Nanobody edits against a histidine kinase from Enteroscipio rubneri

The target was a histidine kinase from Enteroscipio rubneri, possibly a single domain of it. Its site lay on helices and mixed hydrophobic side chains with many charged ones.

Target sequence: MELYERLAIKFLDDRHVEALLRRIEAGDSEAAYREAHSLKGVAGNLSFSALYRQASALSDALCAGDLGSARALMPQLLRVYDDVVSMLEPCRQGERSSDALVRDAEQRAEDDRRHRLSSERIGA

Starting nanobody: DVQLQASGGGSVQAGGSLRLSCVASQNSSTFILMGWYRQVPGSQRERVALISGTEPSYAGSVEGRFTISRDNAKNSIYLQMNNLKPEDSAVYYCRALSGYIYWGQGTQVTVSS

Structure prediction before any mutation:
């Protein structure tokens, strides 16, 4: 479970969806296709089912060179991505490089670890 | 790194209008999605409106009454709220997404019956 959370946070930090949006905005359907295909693979591996379905639809449209359909699909992909980020952001903010687990984990457990870390590195 | 300044809240009677503003007040970030959320005490924040480029989307409870807009030259988004109802009373938060989530400070909207 902790490994899964780290991989999911790494996915967000790699900004796959932002890269896809930029390629579509530039009209570069071949580069956009590669981003969508990569996004589909990562979403599948992380079991982001709704994002996987959106990335798959985009990948198919872009493989056919159909930027019009790809642009029409982007709003729903971005809504789904917003849901994924919202779900994971508490984990990202609560994740401490190795800090919380290593420090007095024992004691701090009852201490309501506050959220930490808006600027914290990823850790467990 | 990115800071968002939300403003425009206040008190109005039911049926009234308010306009919220949110300005990014730091060094530039390019946001792929911005929007407004609201929260009443004891509840989770709920999504009210999102905008990507010029395409808005709305929660069903506000559709037809609220309009989100974006002015990229000013790094700002706005929420025009018309025909306000008591159930619209909440703290409203501006949100931006660019790999990370950024939240503004809340601005209180209070609608009296």
């Amino acid at each position: 479970m902790e490994l899964y959370e780290r991989l999911a946070i790494k996915f967000l930090d790699d900004r796959h969806v932002e890269a896809l949006l930029r390629r579509i905005e530039a009209g570069d359907s071949e580069a956009a296709y590669r981003e969508a295909h990569s996004l589909k693979g990562v979403a599948g591996n992380l079991s982001f089912s709704a994002l996987y379905r959106q990335a798959s639809a985009l990948s198919d449209a872009l493989c056919a060179g159909d930027l019009g359909s790809a642009r029409a699909l982007m709003p729903q992909l971005l809504r789904v991505y917003d849901d994924v980020v919202s779900m994971l952001e508490p984990c990202r903010q609560g994740e401490r490089s190795s800090d919380a687990l290593v420090r007095d984990a024992e004691q701090r457990a009852e201490d309501d670890r506050r959220h930490r870390l808006s600027s914290e590195r990823i850790g467990a | 790194d990115v800071q968002l300044q939300a403003s425009g809240g206040g008190s109005v009677q039911a049926g009234g209008s308010l306009r919220l503003s949110c300005v990014a007040s730091q060094n530039s970030s390019t946001f792929i999605l911005m929007g407004w959320y609201r929260q009443v005490p004891g509840s989770q924040r709920e999504r009210v409106a999102l905008i990507s480029g010029t395409e808005p989307s709305y929660a069903g409870s506000v559709e037809g009454r609220f309009t989100i807009s974006r002015d990229n030259a000013k790094n700002s988004i706005y929420l025009q709220m018309n025909n306000l109802k008591p159930e619209d009373s909440a703290v409203y938060y501006c949100r931006a997404l660019s790999g990370y989530i950024y939240w503004g400070q809340g601005t209180q909207v209070t609608v009296s019956s």

Each binding effect here is a prediction from modeled structures, and nothing was measured. Numbering runs sequentially along each chain rather than by an antibody scheme.

At the start, the binder's Tyr37, Arg47 and Arg95 converged on the target's Asp82, while its CDR3 loop lay along the target's Tyr81, Val85, Glu89 and Arg92. Each mutant was made from the best design so far, called the baseline. Edited residues always belong to the binder, and the residues they touch belong to the target.

The first mutant, G53L, replaced a CDR2 glycine with no steady target contact. Predicted affinity improved over the baseline. Leu53 rested against Leu21 and Arg22, probably covering nonpolar surface that glycine could not reach, including the hydrocarbon stem of the arginine. This mutant became the baseline.

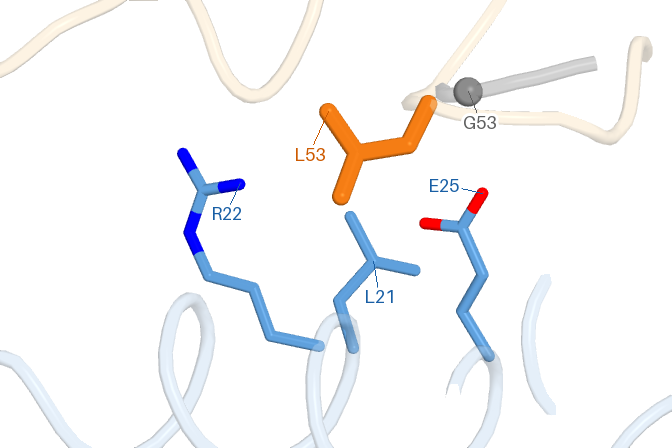
G53L near the target's Leu21, Arg22 and Glu25, with the old side chain gray, the new one orange and target residues blue. Here and below, any dashes link polar atoms that lie close in one sampled model; the text follows the consensus of the predictions, so the two can differ.

I32V shortened a CDR1 isoleucine that touched Glu18, Leu21 and Tyr81. With this edit, computed binding came out weaker than for the baseline. Val32 kept only Glu18, suggesting that the missing carbon had helped the side chain fit this surface.

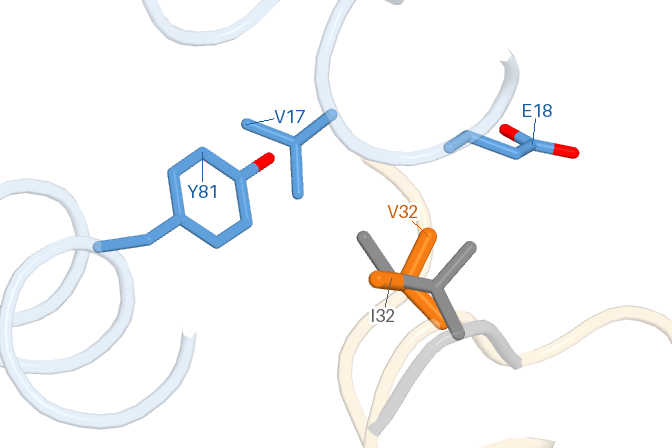
I32V with the target's Val17, Glu18 and Tyr81.

S28I and S57A came together. Ser28 in CDR1 had no steady contact, while Ser57 in CDR2 hydrogen-bonded to Arg79. The mutant was predicted to associate far more readily than the baseline. Ile28 made no steady contact either, but Ala57 settled against Pro75 and Arg79. The binder's Leu50 also gained Leu78 and Asp82, and its Thr54 gained Met74. A closer nonpolar fit of CDR2 is plausible, though neither edit was tested alone. Both joined G53L in the baseline.

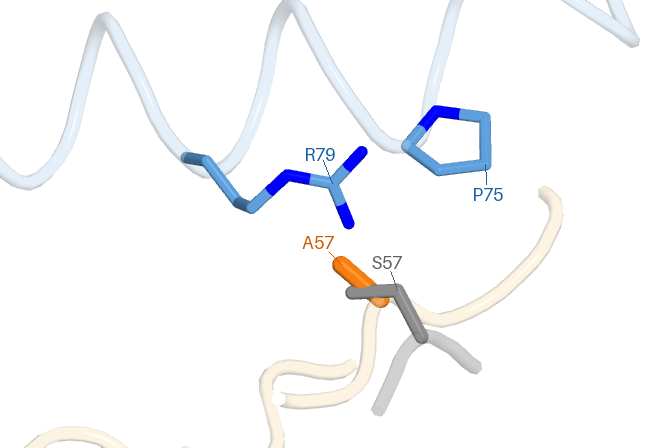
S57A with the target's Pro75 and Arg79.

Next, I32V was paired with T54D. In the new baseline Ile32 touched only Glu18, and Thr54 in CDR2 touched Leu21, Ile24 and Met74. Predicted affinity fell sharply. Val32 reached Glu18, Leu21, Leu78 and Tyr81, but Asp54 held no steady contact. Burying a charge among hydrophobic residues is costly, which may explain that withdrawal, although either edit could have contributed to the decline.

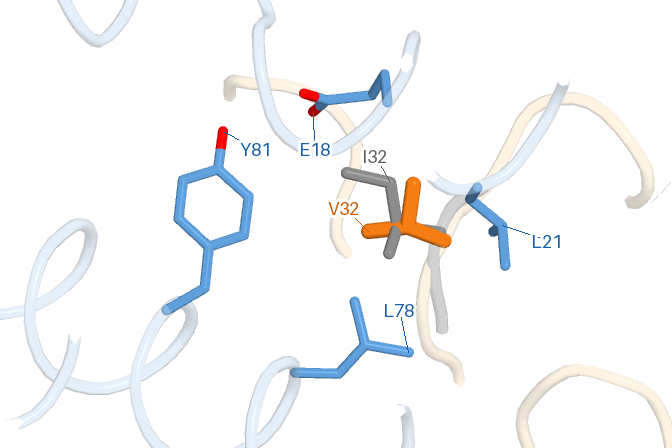
I32V with the target's Glu18, Leu21, Leu78 and Tyr81.

Y100E replaced a CDR3 tyrosine that lay against Arg92. Modeled binding came out much weaker than for the baseline. Glu100 formed salt bridges with Arg92 and Arg96, but sat near the similarly charged Glu89. Exposed salt bridges often earn little because water competes for both partners, and these apparently could not offset the repulsion and the lost ring.

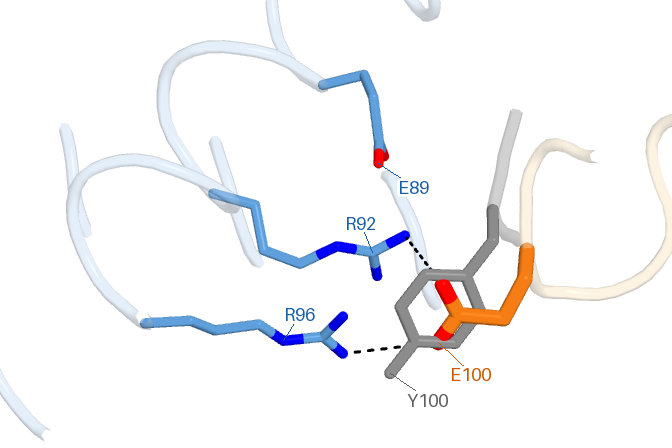
Y100E with the target's Glu89, Arg92 and Arg96.

G99E added a side chain to a CDR3 glycine whose backbone hydrogen-bonded to Arg92. The mutant was expected to associate about as readily as the baseline. Glu99 kept that bond, probably because it needed no particular side chain. The edit was not carried forward.

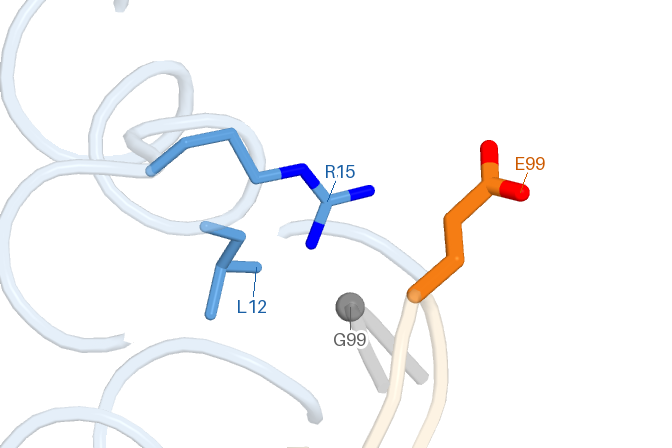
G99E with the target's Leu12 and Arg15.

S52G and T54D altered two CDR2 residues: Ser52 touched Leu21 and Leu78, and Thr54 touched Leu21, Ile24 and Met74. Predicted affinity diminished versus the baseline. Gly52 only grazed Leu78, and Asp54 sat close to the negative Glu25. Lost packing and charge repulsion were both plausible costs, but the pairing left them unseparated.

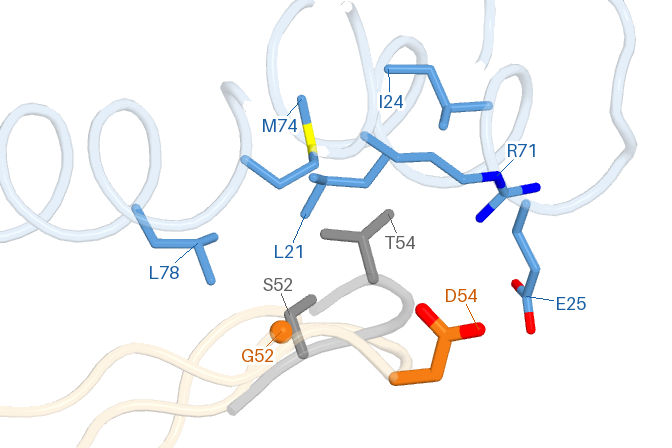
S52G and T54D with the target's Leu21, Ile24, Glu25, Met74 and Leu78.

I101Y enlarged a CDR3 isoleucine that rested on Val85 and Glu89. With it, computed binding came out far weaker than for the baseline. The complex could not be modeled reliably, so no new contacts could be assigned. The ring may have been too bulky, but that remained a guess.

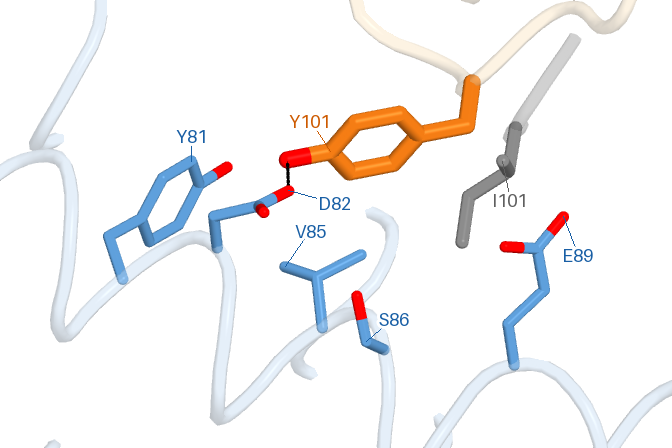
I101Y with the target's Tyr81, Asp82, Val85, Ser86 and Glu89.

P56T replaced a CDR2 proline that just brushed Pro75. This mutant was predicted to associate less readily than the baseline. Thr56 lightly touched Pro75 and Leu78, while neighboring contacts rearranged and the binder's Leu53 lost Leu21 and Glu25. Proline restricts the backbone, so it may have served mainly to hold the loop's shape.

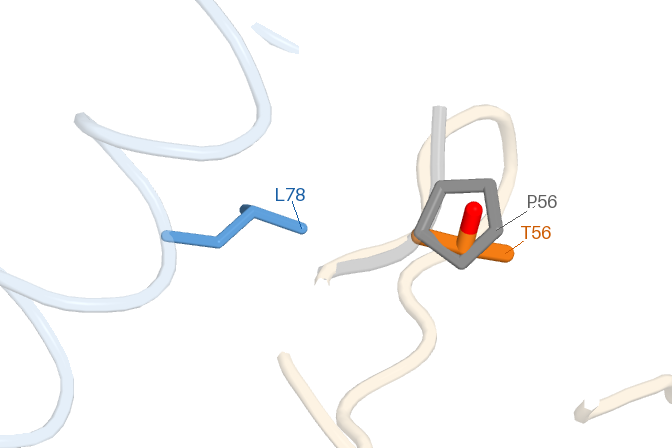
P56T with the target's Leu78.

I32P put proline in place of the CDR1 isoleucine touching Glu18. Expected affinity dropped far below the baseline. Pro32 still touched Glu18, but the binder's Ser52 and Thr54 now hydrogen-bonded to Glu25, while its Ser52 and Leu53 lost Leu21. The edit seemed to disturb neighboring CDR2, trading hydrophobic contact for less useful polar bonds.

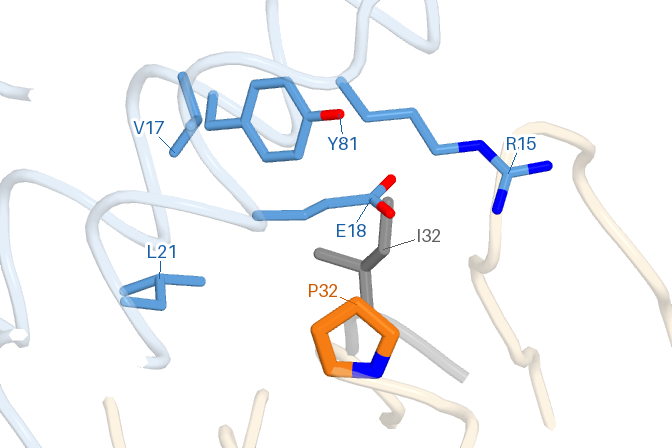
I32P with the target's Arg15, Val17, Glu18, Leu21 and Tyr81.

I32G removed that same side chain from beside Glu18 altogether. Modeled binding came out much weaker than for the baseline. Gly32 only skimmed Glu18 and Leu21, and the binder's Leu53 again lost Leu21. Together with the valine and proline results, this suggested that isoleucine supported the surrounding loops as well as touching the target.

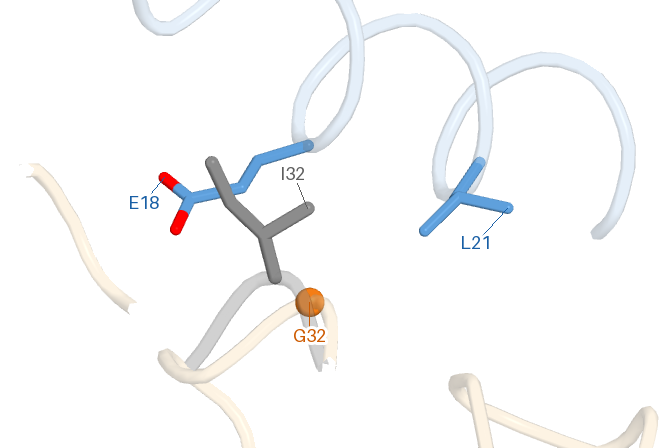
I32G with the target's Glu18 and Leu21.

L50W and L97M exchanged two leucines. Leu50 in CDR2 touched Leu78, Arg79 and Asp82, and Leu97 in CDR3 touched Tyr81 and Val85. The mutant was predicted to associate far less readily than the baseline. Met97 preserved both contacts, whereas Trp50 kept only Arg79. Crowding by tryptophan seemed the likelier cause, though it was not isolated.

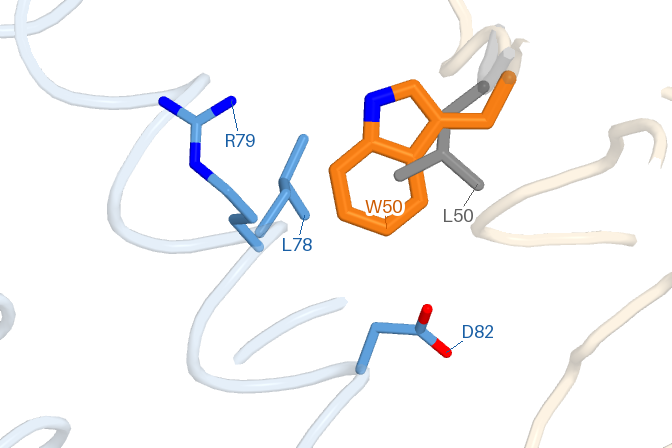
L50W with the target's Leu78, Arg79 and Asp82.

S52Q lengthened the CDR2 serine lying against Leu21 and Leu78. Computed affinity fell steeply from the baseline. Gln52 touched both leucines, but the binder shifted on the target, its Leu50 losing Leu78 and its Leu53 losing Arg22. There was probably too little room for a long polar side chain.

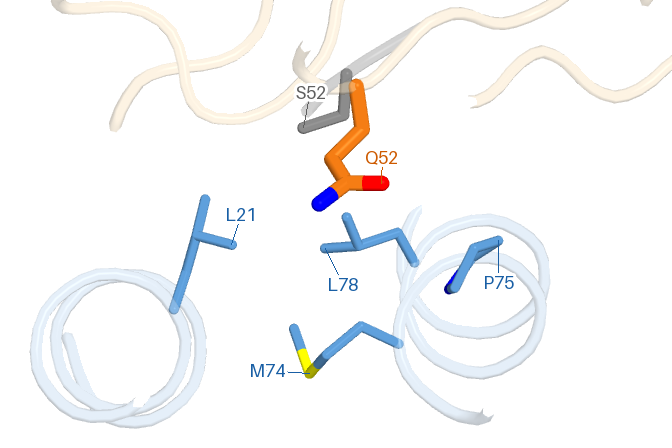
S52Q with the target's Leu21, Met74, Pro75 and Leu78.

L97N placed an amide where leucine touched Tyr81 and Val85. With this edit, predicted binding came out weaker than for the baseline. Asn97 kept Val85 and hydrogen-bonded to Asp82, but lost Tyr81. The new bond apparently did not repay the loss of hydrophobic cover.

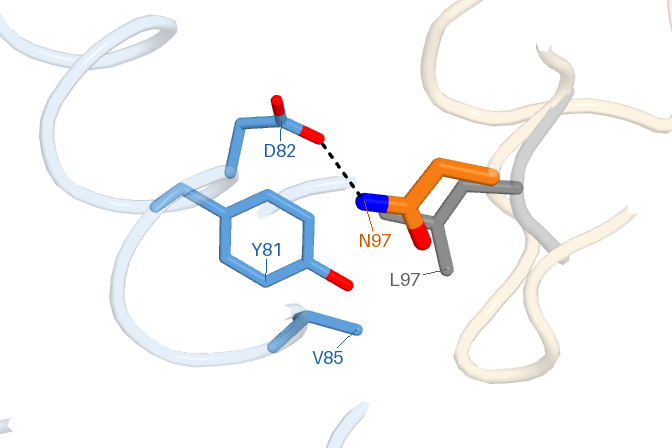
L97N with the target's Tyr81, Asp82 and Val85.

I32V was then combined with S52T, altering the residues that touched Glu18 and the Leu21–Leu78 pair, respectively. The mutant was expected to associate much less readily than the baseline. Val32 touched Glu18 and Leu21, and Thr52 kept both leucines, yet the binder's Leu53 lost Leu21 and Arg22. Threonine's extra methyl may have displaced its neighbor, although I32V had already been unfavorable alone on an earlier baseline.

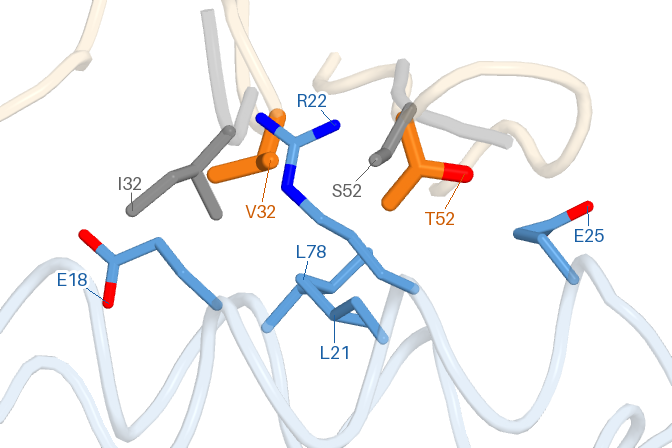
I32V and S52T with the target's Glu18, Leu21, Arg22, Glu25 and Leu78.

L50P replaced the leucine spanning Leu78, Arg79 and Asp82. Predicted affinity diminished greatly versus the baseline. Pro50 retained only a faint contact with Asp82, and the binder's Ser52, Leu53 and Thr54 each lost a partner. Proline probably both lacked the reach and distorted the backbone leading into the loop.

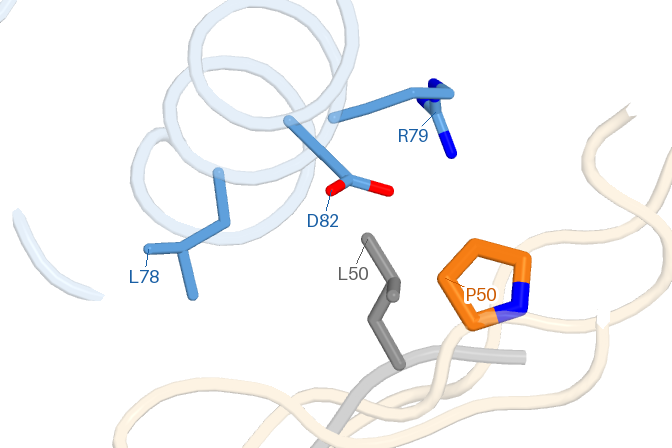
L50P with the target's Leu78, Arg79 and Asp82.

S52A and L97I changed the serine against Leu21 and Leu78 and the leucine against Tyr81 and Val85. Computed binding came out about equal to the baseline. Ala52 kept both leucines, while Ile97 kept only Val85. Preserving size and, at position 97, hydrophobicity seemed sufficient, though opposing effects could have canceled. The binder's Thr54 lost Met74 here, as in many weaker mutants, so that loss alone was unlikely to explain them. Neither edit was kept.

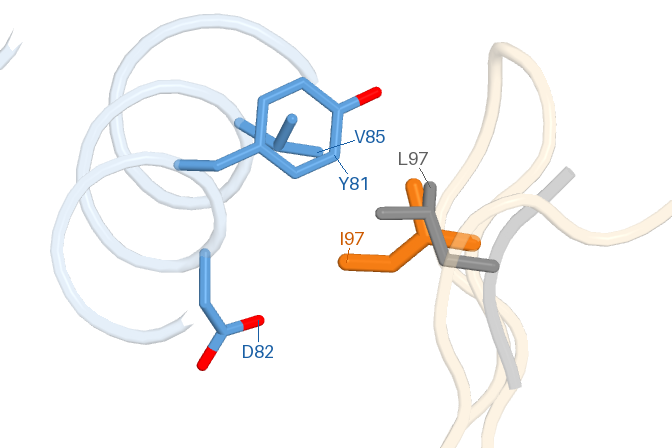
L97I with the target's Tyr81, Asp82 and Val85.

S29D and L50M changed a CDR1 serine that grazed Arg22 and the leucine on Leu78, Arg79 and Asp82. This mutant was predicted to associate less readily than the baseline. Asp29 made a backbone hydrogen bond with Arg22. Met50 exchanged Asp82 for Pro75, while the binder's Ala57 lost Pro75 and Arg79. Methionine may have displaced the alanine, but the two edits were not separated.

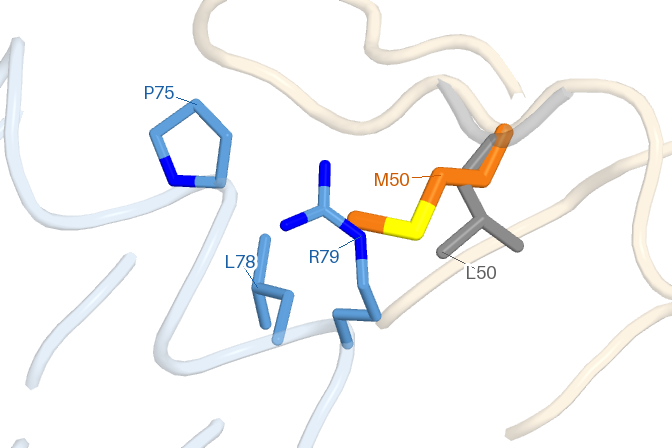
L50M with the target's Pro75, Leu78 and Arg79.

Y100K and I101D put charges in CDR3, where tyrosine touched Arg92 and isoleucine touched Val85 and Glu89. Modeled affinity fell far below the baseline. Lys100 scarcely met Arg92, and Asp101 lost Val85 while sitting against Glu89. Each edit brought a charge toward its own kind and removed nonpolar surface, so both may have contributed.

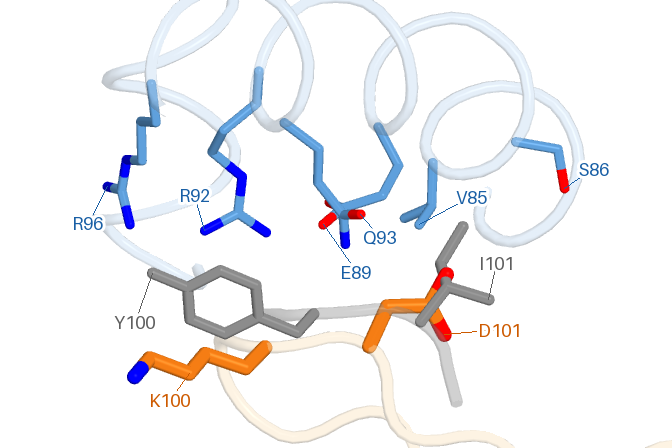
Y100K and I101D with the target's Val85, Glu89, Arg92 and Arg96.

The best design overall carried S28I, G53L and S57A. Its interface was modeled with confidence, and its predicted binding was far stronger than that of the starting nanobody.

Final sequence: DVQLQASGGGSVQAGGSLRLSCVASQNISTFILMGWYRQVPGSQRERVALISLTEPAYAGSVEGRFTISRDNAKNSIYLQMNNLKPEDSAVYYCRALSGYIYWGQGTQVTVSS

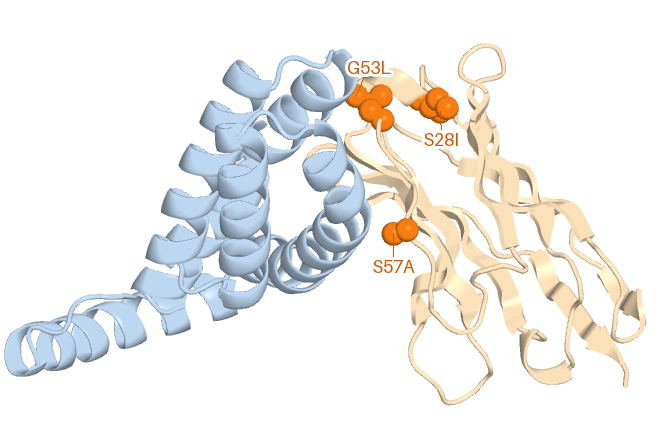
The final complex, with the target pale blue, the binder pale orange and side chains that differ from the start as orange spheres.

Against this target, the predictions favored close nonpolar packing around a polar center. That center, never edited directly, was the target's Asp82, held by the binder's Tyr37, Arg47 and Arg95. On the binder's CDR2, they favored leucine at 50 against Leu78, a small serine or perhaps alanine at 52, leucine at 53 over Leu21 and Arg22, uncharged threonine at 54 and proline at 56. Alanine at 57 against Pro75 was favored alongside isoleucine at 28. Elsewhere on the binder, they preferred isoleucine at 32, a branched hydrophobic residue at 97 and isoleucine at 101 over Val85, and tyrosine at 100 against Arg92, while position 99 tolerated glutamate.

The predictions disfavored acidic side chains near the target's Glu25 or Glu89, extra bulk at binder positions 50, 52 and 101, and proline at 32 or 50. They also weighed against giving up hydrophobic contact merely to gain a hydrogen bond or salt bridge.